The target is a VRR-NUC domain-containing protein: MKDKTDVKEKVNLKEKAVENKIKKWLKDKGYWFFKVHGSIFQPAGIPDILACVNGKFVAIEVKRTKGGVVSPLQKAQIQKIKENGGIAGVASTMDEFLEILKEGKLL

The starting binder is a nanobody of 117 residues: QVQLQESGGGLVQPGGSLRLSCAASGSISSITFRGWYRQAPGKQREPVAISLLPGLELYAEPVKGRFTISRDNAQNKVYLQMNSLKPEDTAVYYCWLVGLATSRESWGQGTQVTVSS

In silico complex, binder last:
């Protein structure tokens, strides 16, 4: 019980820390962003951080670890966003987030 | 700069319907985020419905299945169809969008919706 709780709390803190770094970067650059919270019903698989960067829709799902499970619905929504001219991906680190933007030619 | 003007609010009985309309002046691209927020007395302003892309809409949990957001890019309008209204939906409703190139929010002045017997 205690060990499971400690591990879950550390995982949550790491994911939140990466999320906070992404939000800070967006804020410091003056980009609008929206963090989807539990009070918002969303289509299944929508990434949690939504932003507008240089006129493009950017959507980032933050995962605790590299290779974290990306559900089929998450993959489908990421692909739909890309097909509509947006930039989307999964990031477990700030560097992975920046690489997604670089590949989308936003860096 | 984009100016937003809401219309369509009013008094309606529980179970009734209203359609809010928001007219935008200025240039709007198809890639902007558009939506509706609401604020009840003594409460914080909260998102109600957000259109990210055509076919990609987010709704607040209390309004899912009852409200529908839609766009008309040709007329620079966004709509909120509100069905099966409840007293809990009573609030000032604000039109909202994020400008394409500036990443800046624009807000309307709000329209009152009152759901009461």
């Amino acid at each position: 019980m205690k060990d499971k709780t400690d591990v879950k709390e550390k995982v949550n803190l790491k994911e939140k820390a990466v999320e906070n770094k992404i939000k800070k970067w967006l804020k410091d650059k003056g980009y609008w962003f929206f963090k989807v919270h539990g009070s918002i019903f969303q289509p299944a698989g929508i990434p949690d951080i939504l932003a507008c960067v240089n006129g493009k829709f950017v959507a980032i799902e933050v995962k605790r670890t590299k290779g974290g499970v990306v559900s089929p619905l998450q993959k489908a929504q990421i692909q739909k966003i890309k097909e509509n001219g947006g930039i989307a991906g999964v990031a477990s680190t700030m560097d992975e987030f920046l690489e997604i933007l670089k590949e989308g030619k936003l860096l | 700069q984009v100016q937003l003007q809401e219309s369509g609010g009013g008094l309606v009985q529980p179970g009734g319907s209203l359609r809010l309309s928001c007219a935008a002046s200025g240039s709007i691209s198809s890639i902007t985020f558009r939506g509706w927020y609401r604020q009840a007395p003594g409460k914080q302003r909260e998102p109600v419905a957000i259109s990210l892309l055509p076919g990609l809409e987010l709704y607040a949990e209390p309004v899912k299945g009852r409200f529908t957001i839609s766009r008309d890019n040709a007329q620079n309008k966004v709509y909120l169809q509100m069905n099966s209204l409840k007293p809990e939906d009573t609030a000032v409703y604000y039109c909202w969008l994020v400008g394409l190139a500036t990443s800046r929010e624009s807000w309307g002045q709000g329209t009152q919706v009152t759901v009461s017997s």

The site centers on target strands bearing Phe34, Leu50, Cys52 and Phe57, bordered by loops and a helix. The nanobody's CDR1 places Phe33 against target Trp32, Cys52 and Phe57. CDR2 lays leucines across target Ile46, Leu50 and Phe57, while CDR3 gathers around target Trp32 and reaches target Gly55. Numbering runs sequentially along each chain, with no antibody scheme.

Nothing here is measured: every structure and outcome is a computed prediction. Each step makes one or two swaps in the incumbent, the best binder design so far. Residues belong to the binder unless marked as the target's.

Step 1. The Ile31Glu and Phe33Pro variant, set against the starting design, is a stronger predicted binder. In CDR1, Ile31 has no steady partner, whereas Glu31 reaches target Gly85. Pro33 keeps the phenylalanine's contacts with target Cys52 and Phe57, though not with Trp32 in this comparison, and framework Glu61 gains target Gln42. Proline may stiffen the loop, but neither swap can be credited alone. Both are carried forward.

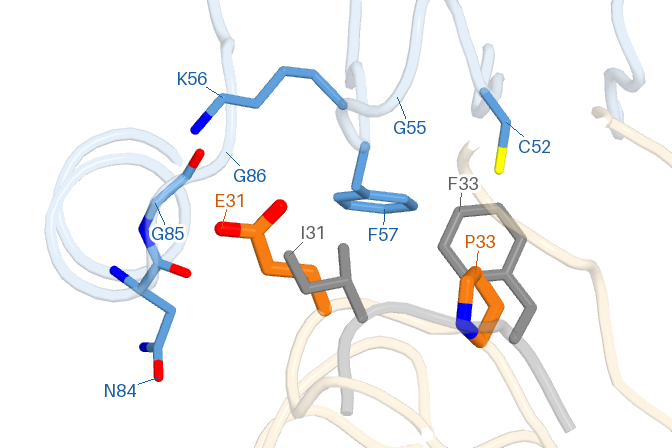
Ile31Glu and Phe33Pro near target Cys52, Phe57 and Gly85, with old side chains gray, new ones orange and target residues blue. Dashes in these pictures mark polar contacts in a single prediction; the text follows the consensus of the predictions, so the two can differ.

Step 2. Applied to the incumbent, Leu58Phe with Tyr59Asn is predicted to be neutral for binding. In CDR2, Phe58 retains the leucine's contacts with target Phe41, Pro43 and Ile46 and adds target Gln77. Tyr59 only grazes the target, while Asn59 forms a backbone hydrogen bond with target Gln42. Lost contacts at Leu56 and Glu61 may offset these gains. The incumbent stays.

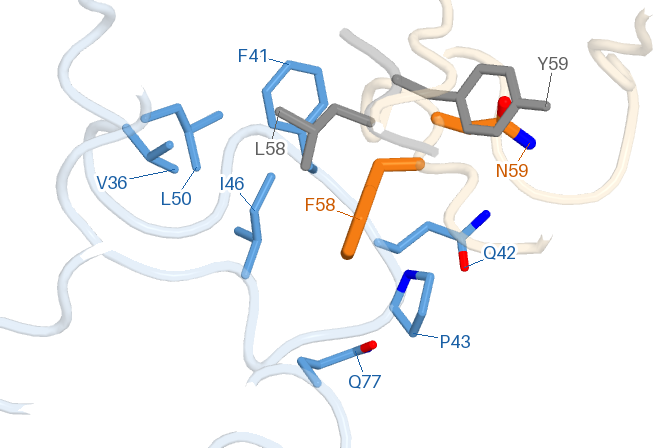
Leu58Phe and Tyr59Asn beside target Phe41, Gln42, Pro43, Ile46 and Gln77.

Step 3. The variant with Ile50Lys and Tyr59Phe behaves in the model as a severely compromised binder. Ile50 lightly brushes target Phe34 and Phe41, and Tyr59 skims target residues 40 to 42. The variant cannot be placed reliably on the target. A charged lysine beside that greasy patch is a plausible cause, although the swaps are not separated. Both are dropped.

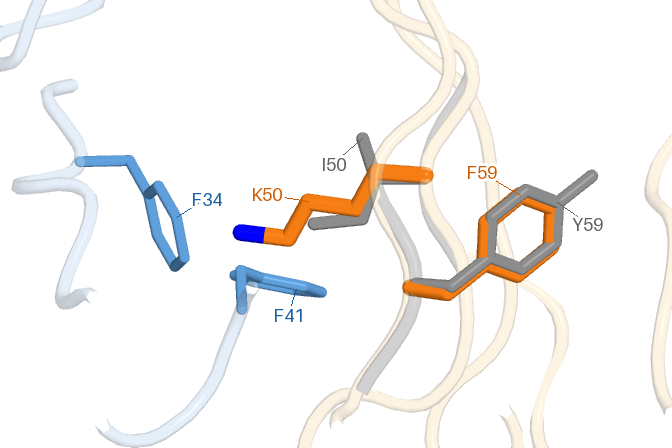
Ile50Lys and Tyr59Phe laid onto the earlier design's pose, near target Phe34 and Phe41.

Step 4. Leu100Ala is expected to improve binding. This CDR3 leucine lies against target Cys52, Gly55 and Phe57, and alanine keeps only the backbone hydrogen bond to target Gly55. However, Thr32 now settles against target Cys52 and Gly55, and Glu31 shifts from target Gly85 to Lys56. The smaller side chain seems to make room for CDR1, outweighing contacts lost at Glu61. Ala100 joins the incumbent.

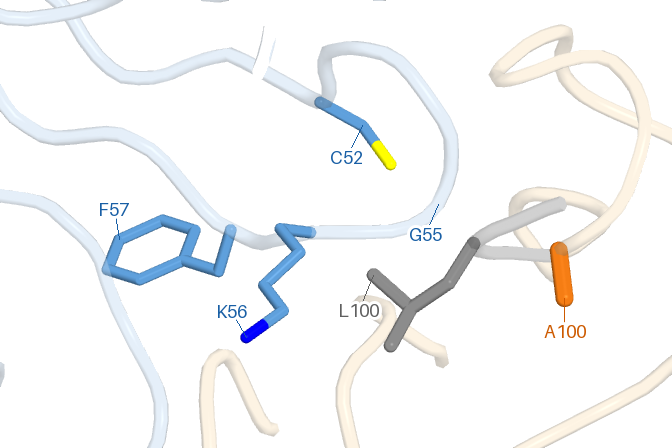
Leu100Ala beside target Cys52, Gly55, Lys56 and Phe57.

Step 5. Basically, Glu105Val leaves predicted binding where it is. In the incumbent, this CDR3 glutamate hardly meets target Trp32, whereas valine rests against it. A nonpolar group suits an indole ring, but Glu31 loses target Lys56, which may cancel the benefit. The swap is not kept.

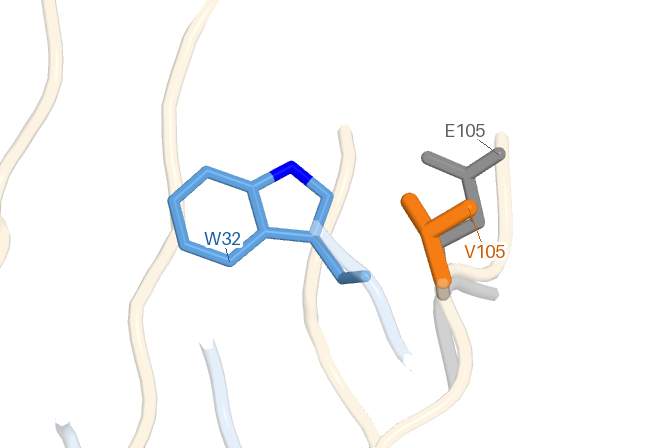
Glu105Val next to target Trp32.

Step 6. The Pro33Gln and Leu52Asn variant, set against the incumbent, is a far weaker predicted binder. Pro33 now contacts target Trp32, Cys52 and Phe57, and Leu52 in CDR2 covers target Leu50 and Phe57. With amides at both positions, no convincing complex emerges. Polar groups presumably pay to shed water here and find few hydrogen bond partners in return. Neither swap is retained.

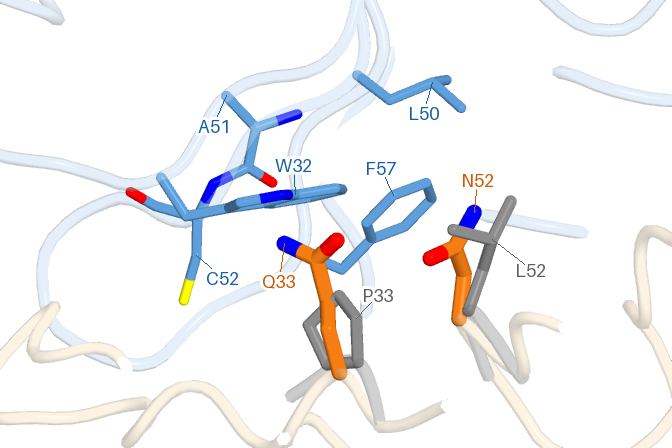
Pro33Gln and Leu52Asn overlaid on the earlier pose, with target Trp32, Leu50, Cys52 and Phe57.

Step 7. Applied to this binder, Ser103Asn is predicted to be neutral for binding. Ser103 in CDR3 nestles against target Tyr31, Cys52 and Val53, pairs its backbone with target Trp32, and hydrogen bonds to the backbone of target Asn54 and Gly55. Asparagine, also uncharged and polar, preserves all of this, which likely explains the tie. Serine stays.

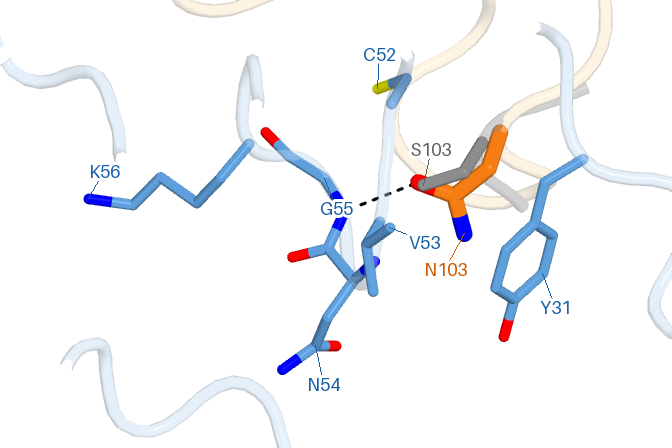
Ser103Asn among target Tyr31, Cys52, Val53, Asn54 and Gly55.

Step 8. Variant Leu52Thr is modelled as a badly compromised binder. Where leucine bridges target Leu50 and Phe57, threonine leaves the nanobody with no dependable placement. It is shorter and partly polar, so it probably cannot cover that patch. This single swap shows that position 52 matters in itself, and leucine stays.

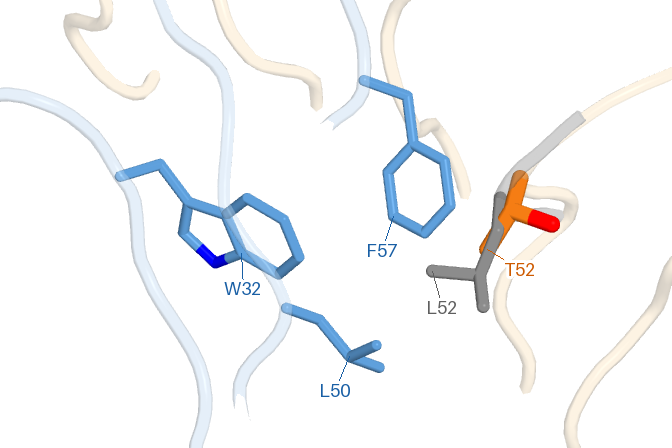
Leu52Thr superimposed on the earlier pose, facing target Trp32, Leu50 and Phe57.

Step 9. Ser103Ala is expected to impair binding greatly. Alanine keeps the backbone pairing with target Trp32 and still meets target Tyr31 and Cys52. It loses target Val53 and the hydrogen bonds to target Asn54 and Gly55, while Glu31 parts from target Lys56. Since only a hydroxyl is removed, its bonds appear to anchor this part of the interface. The swap is rejected.

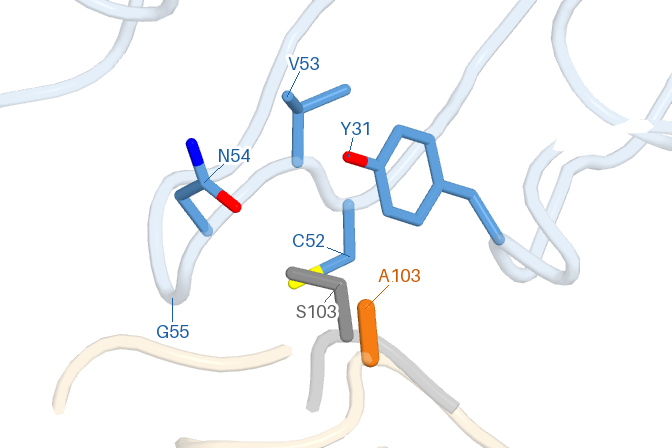
Ser103Ala near target Tyr31, Cys52, Val53, Asn54 and Gly55.

Step 10. Basically, Glu31Asp with Thr32Lys pushes predicted binding sharply downward. The shorter Asp31 gives up target Lys56 and merely skirts target Phe57. Lys32 gains a hydrogen bond to the backbone of target Gly55 but loses the threonine's contact with target Cys52. Lost reach, or a new positive charge near target Lys56, could be responsible. Both are discarded.

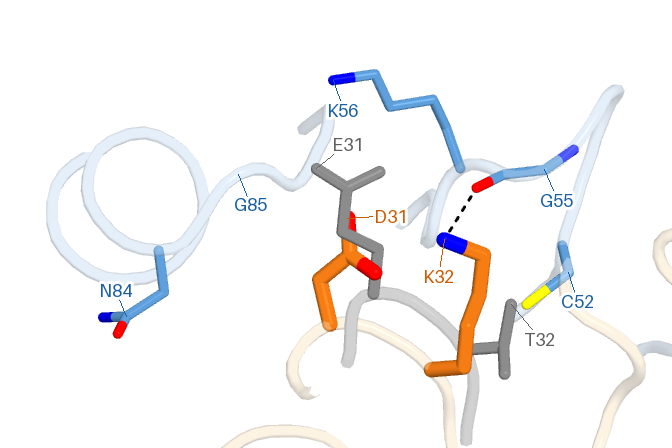
Glu31Asp and Thr32Lys beside target Cys52, Gly55 and Lys56.

Step 11. The Leu52Ile and Val98Met variant, compared with the incumbent, is a much weaker computed binder. Leu52 sits on target Leu50 and Phe57, and Val98 in CDR3 on target Trp32 and Cys52. The variant finds no trustworthy orientation. Both replacements are hydrophobic, so shape is the likely problem, whether isoleucine's earlier branch or methionine's length. The incumbent holds.

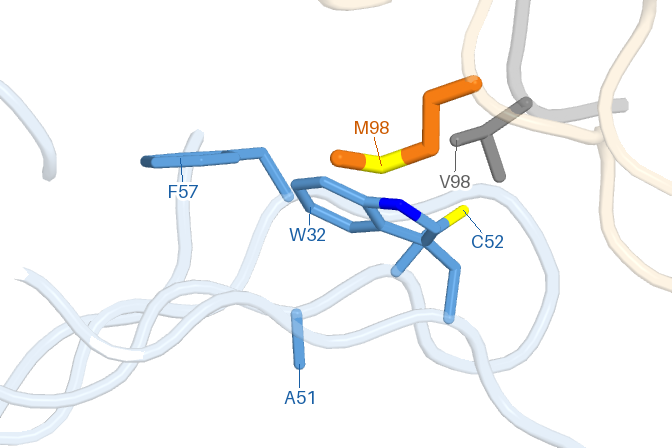
Val98Met laid onto the earlier pose, with target Trp32, Ala51, Cys52 and Phe57.

Step 12. Applied to the incumbent, Gly55Ser is predicted to be neutral for binding. Glycine and serine alike make only glancing contact with target Lys80, so this CDR2 position seems peripheral. Glycine remains.

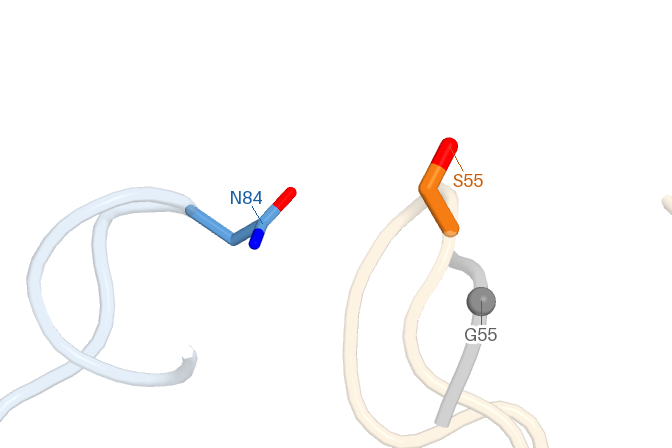
Gly55Ser near target Asn84.

Step 13. Variant Arg104Val behaves as a compromised binder in the prediction. This CDR3 arginine hydrogen bonds to the backbone of target Lys29 and leans on target Gly30. Valine only brushes target Gly30 and Trp32. It lacks both the reach and the side-chain donors, which probably accounts for the loss. Arginine is kept.

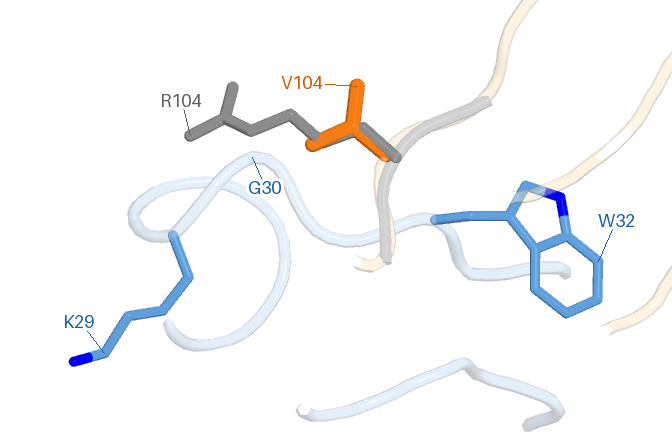
Arg104Val beside target Lys29, Gly30 and Trp32.

Step 14. Tyr59Gln with Ser103Ile is expected to impair binding. The backbone hydrogen bond that Tyr59 now makes with target Phe41 moves to target Gln42. Ile103 retains target Tyr31 and the Trp32 pairing but loses the serine's hold on target residues 52 to 55. The resemblance to Ser103Ala points toward position 103, without proving it. Neither swap goes forward.

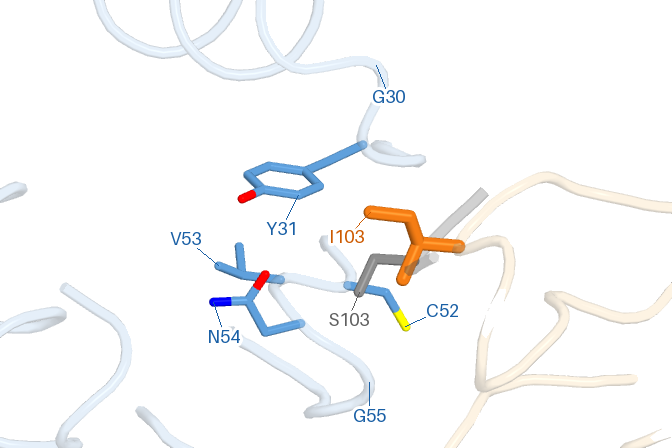
Ser103Ile among target Tyr31, Cys52, Val53, Asn54 and Gly55.

Step 15. Leu52Glu with Leu53Val pushes computed binding steeply downward. These CDR2 leucines share target Phe57, with Leu52 also on target Leu50 and Leu53 extending to target Ile81 and Asn84 in the helix. The model cannot settle on a complex for the variant. Burying a carboxylate at 52 is likely costly, and the valine's share is unknown. Both leucines stay.

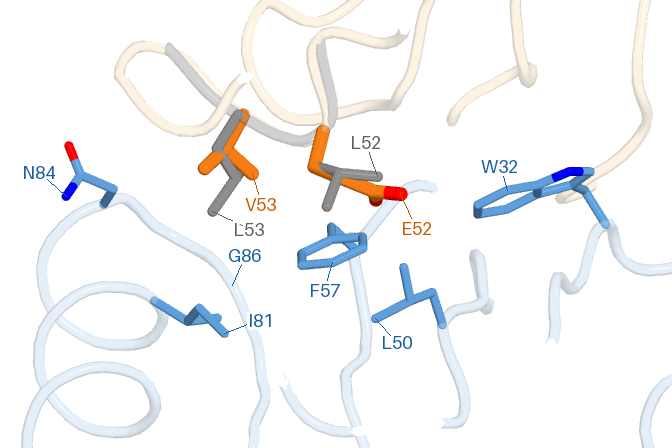
Leu52Glu and Leu53Val overlaid on the earlier pose, with target Leu50, Phe57, Ile81 and Asn84.

Step 16. The Tyr59Arg and Glu105Ile variant, set against the incumbent, is a stronger predicted binder. Arg59 moves the backbone hydrogen bond from target Phe41 to Gln42, and Ile105 lies against target Trp32, which glutamate scarcely reaches. Glu61 gains hydrogen bonds to target Ile40 and Gln42, Leu56 gains target Lys80, and Leu53 loses target Ile81. Similar gains appear in earlier steps without benefit, so the contacts do not single out a cause. Both swaps enter the incumbent.

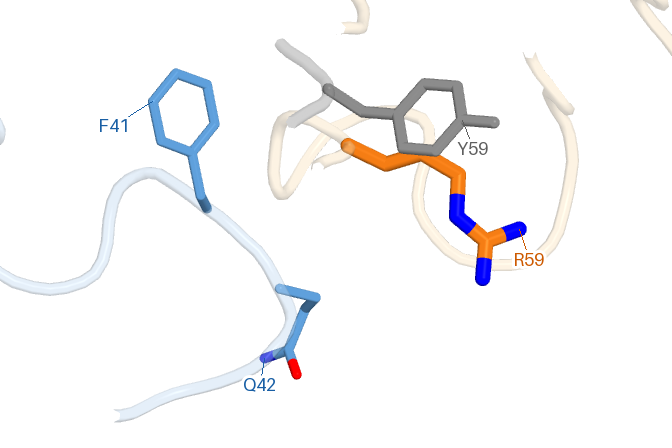
Tyr59Arg beside target Phe41 and Gln42.

Step 17. Applied to this binder, Ser103Asp is predicted to be highly detrimental to binding. Serine bonds to the backbone of target Asn54 and Gly55, but with aspartate the whole placement becomes uncertain. Asparagine is similar in size and is tolerated, which suggests that the trouble is negative charge or the lack of a side-chain donor. Serine is retained.

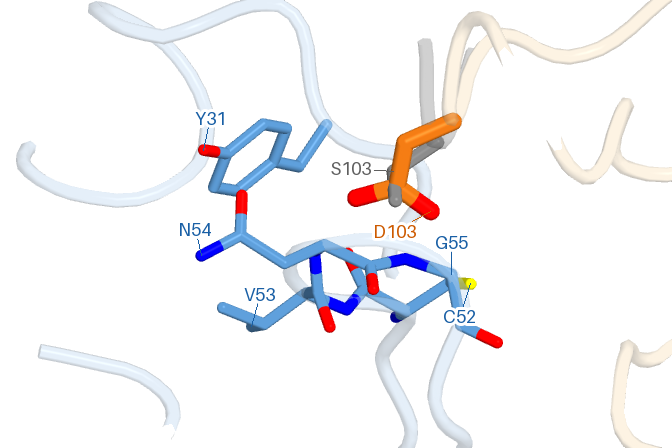
Ser103Asp superimposed on the earlier pose, near target Tyr31, Val53, Asn54 and Gly55.

Step 18. The variant with Glu57Ile and Thr102Phe is modelled as a compromised binder. Position 57 in CDR2 only skims target Gln42 and Pro43 either way. In CDR3, Thr102 grazes target Tyr31, and phenylalanine grazes target Gly30 as well. Elsewhere, Ile50 shifts from target Phe41 to Phe34, and Ser103 loses target Val53. These changes do not clearly explain the decline. The incumbent stands.

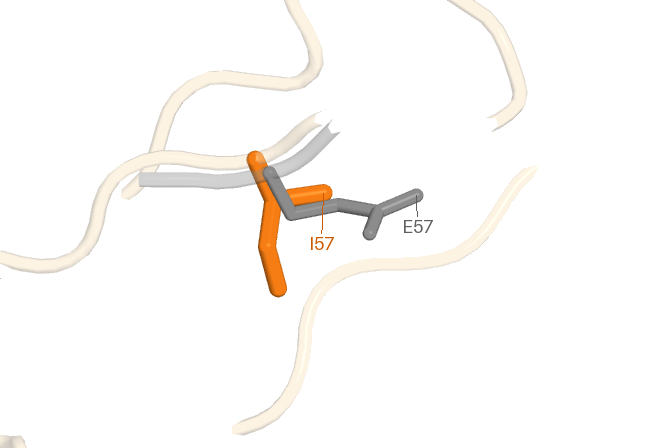
Glu57Ile, with no target residue close enough to be drawn.

The best design overall comes from step 16 and carries Ile31Glu, Phe33Pro, Tyr59Arg, Leu100Ala and Glu105Ile. It is predicted to bind far better than the start, with a confidently modelled interface. Its sequence is: QVQLQESGGGLVQPGGSLRLSCAASGSISSETPRGWYRQAPGKQREPVAISLLPGLELRAEPVKGRFTISRDNAQNKVYLQMNSLKPEDTAVYYCWLVGAATSRISWGQGTQVTVSS

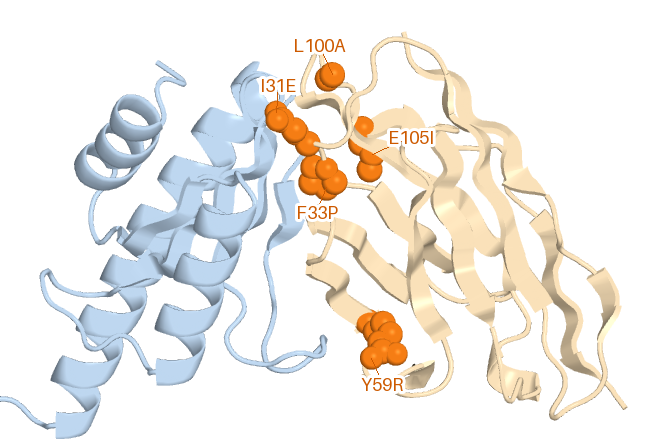
The whole final complex, with the target pale blue, the binder pale orange and side chains that differ from the start as orange spheres.

The predictions favor a closely fitted nonpolar center over target Trp32, Leu50, Cys52 and Phe57, supplied by Pro33, Leu52, Leu53, Trp96 and Val98, with Ile105 alongside. The evidence is clearest for leucine at 52. At 100 they prefer alanine to leucine, apparently because it lets Thr32 approach the target.

Around that center, they favor well-placed polar groups: a small, uncharged hydrogen bond donor at 103, either serine or asparagine, and arginine's long reach at 104. Glu31 ends in a salt bridge with target Lys56, and the backbones of Arg59 and Glu61 pair with target Gln42 and Ile40, though no step isolates their worth.

The changes to avoid, on these predictions, are replacing Leu52, putting a nonpolar or acidic side chain at 103, and cutting Arg104 back to a short nonpolar residue. Paired swaps also caution against lysine at 32 or 50, and against assuming that one hydrophobic side chain can stand in for another at the center.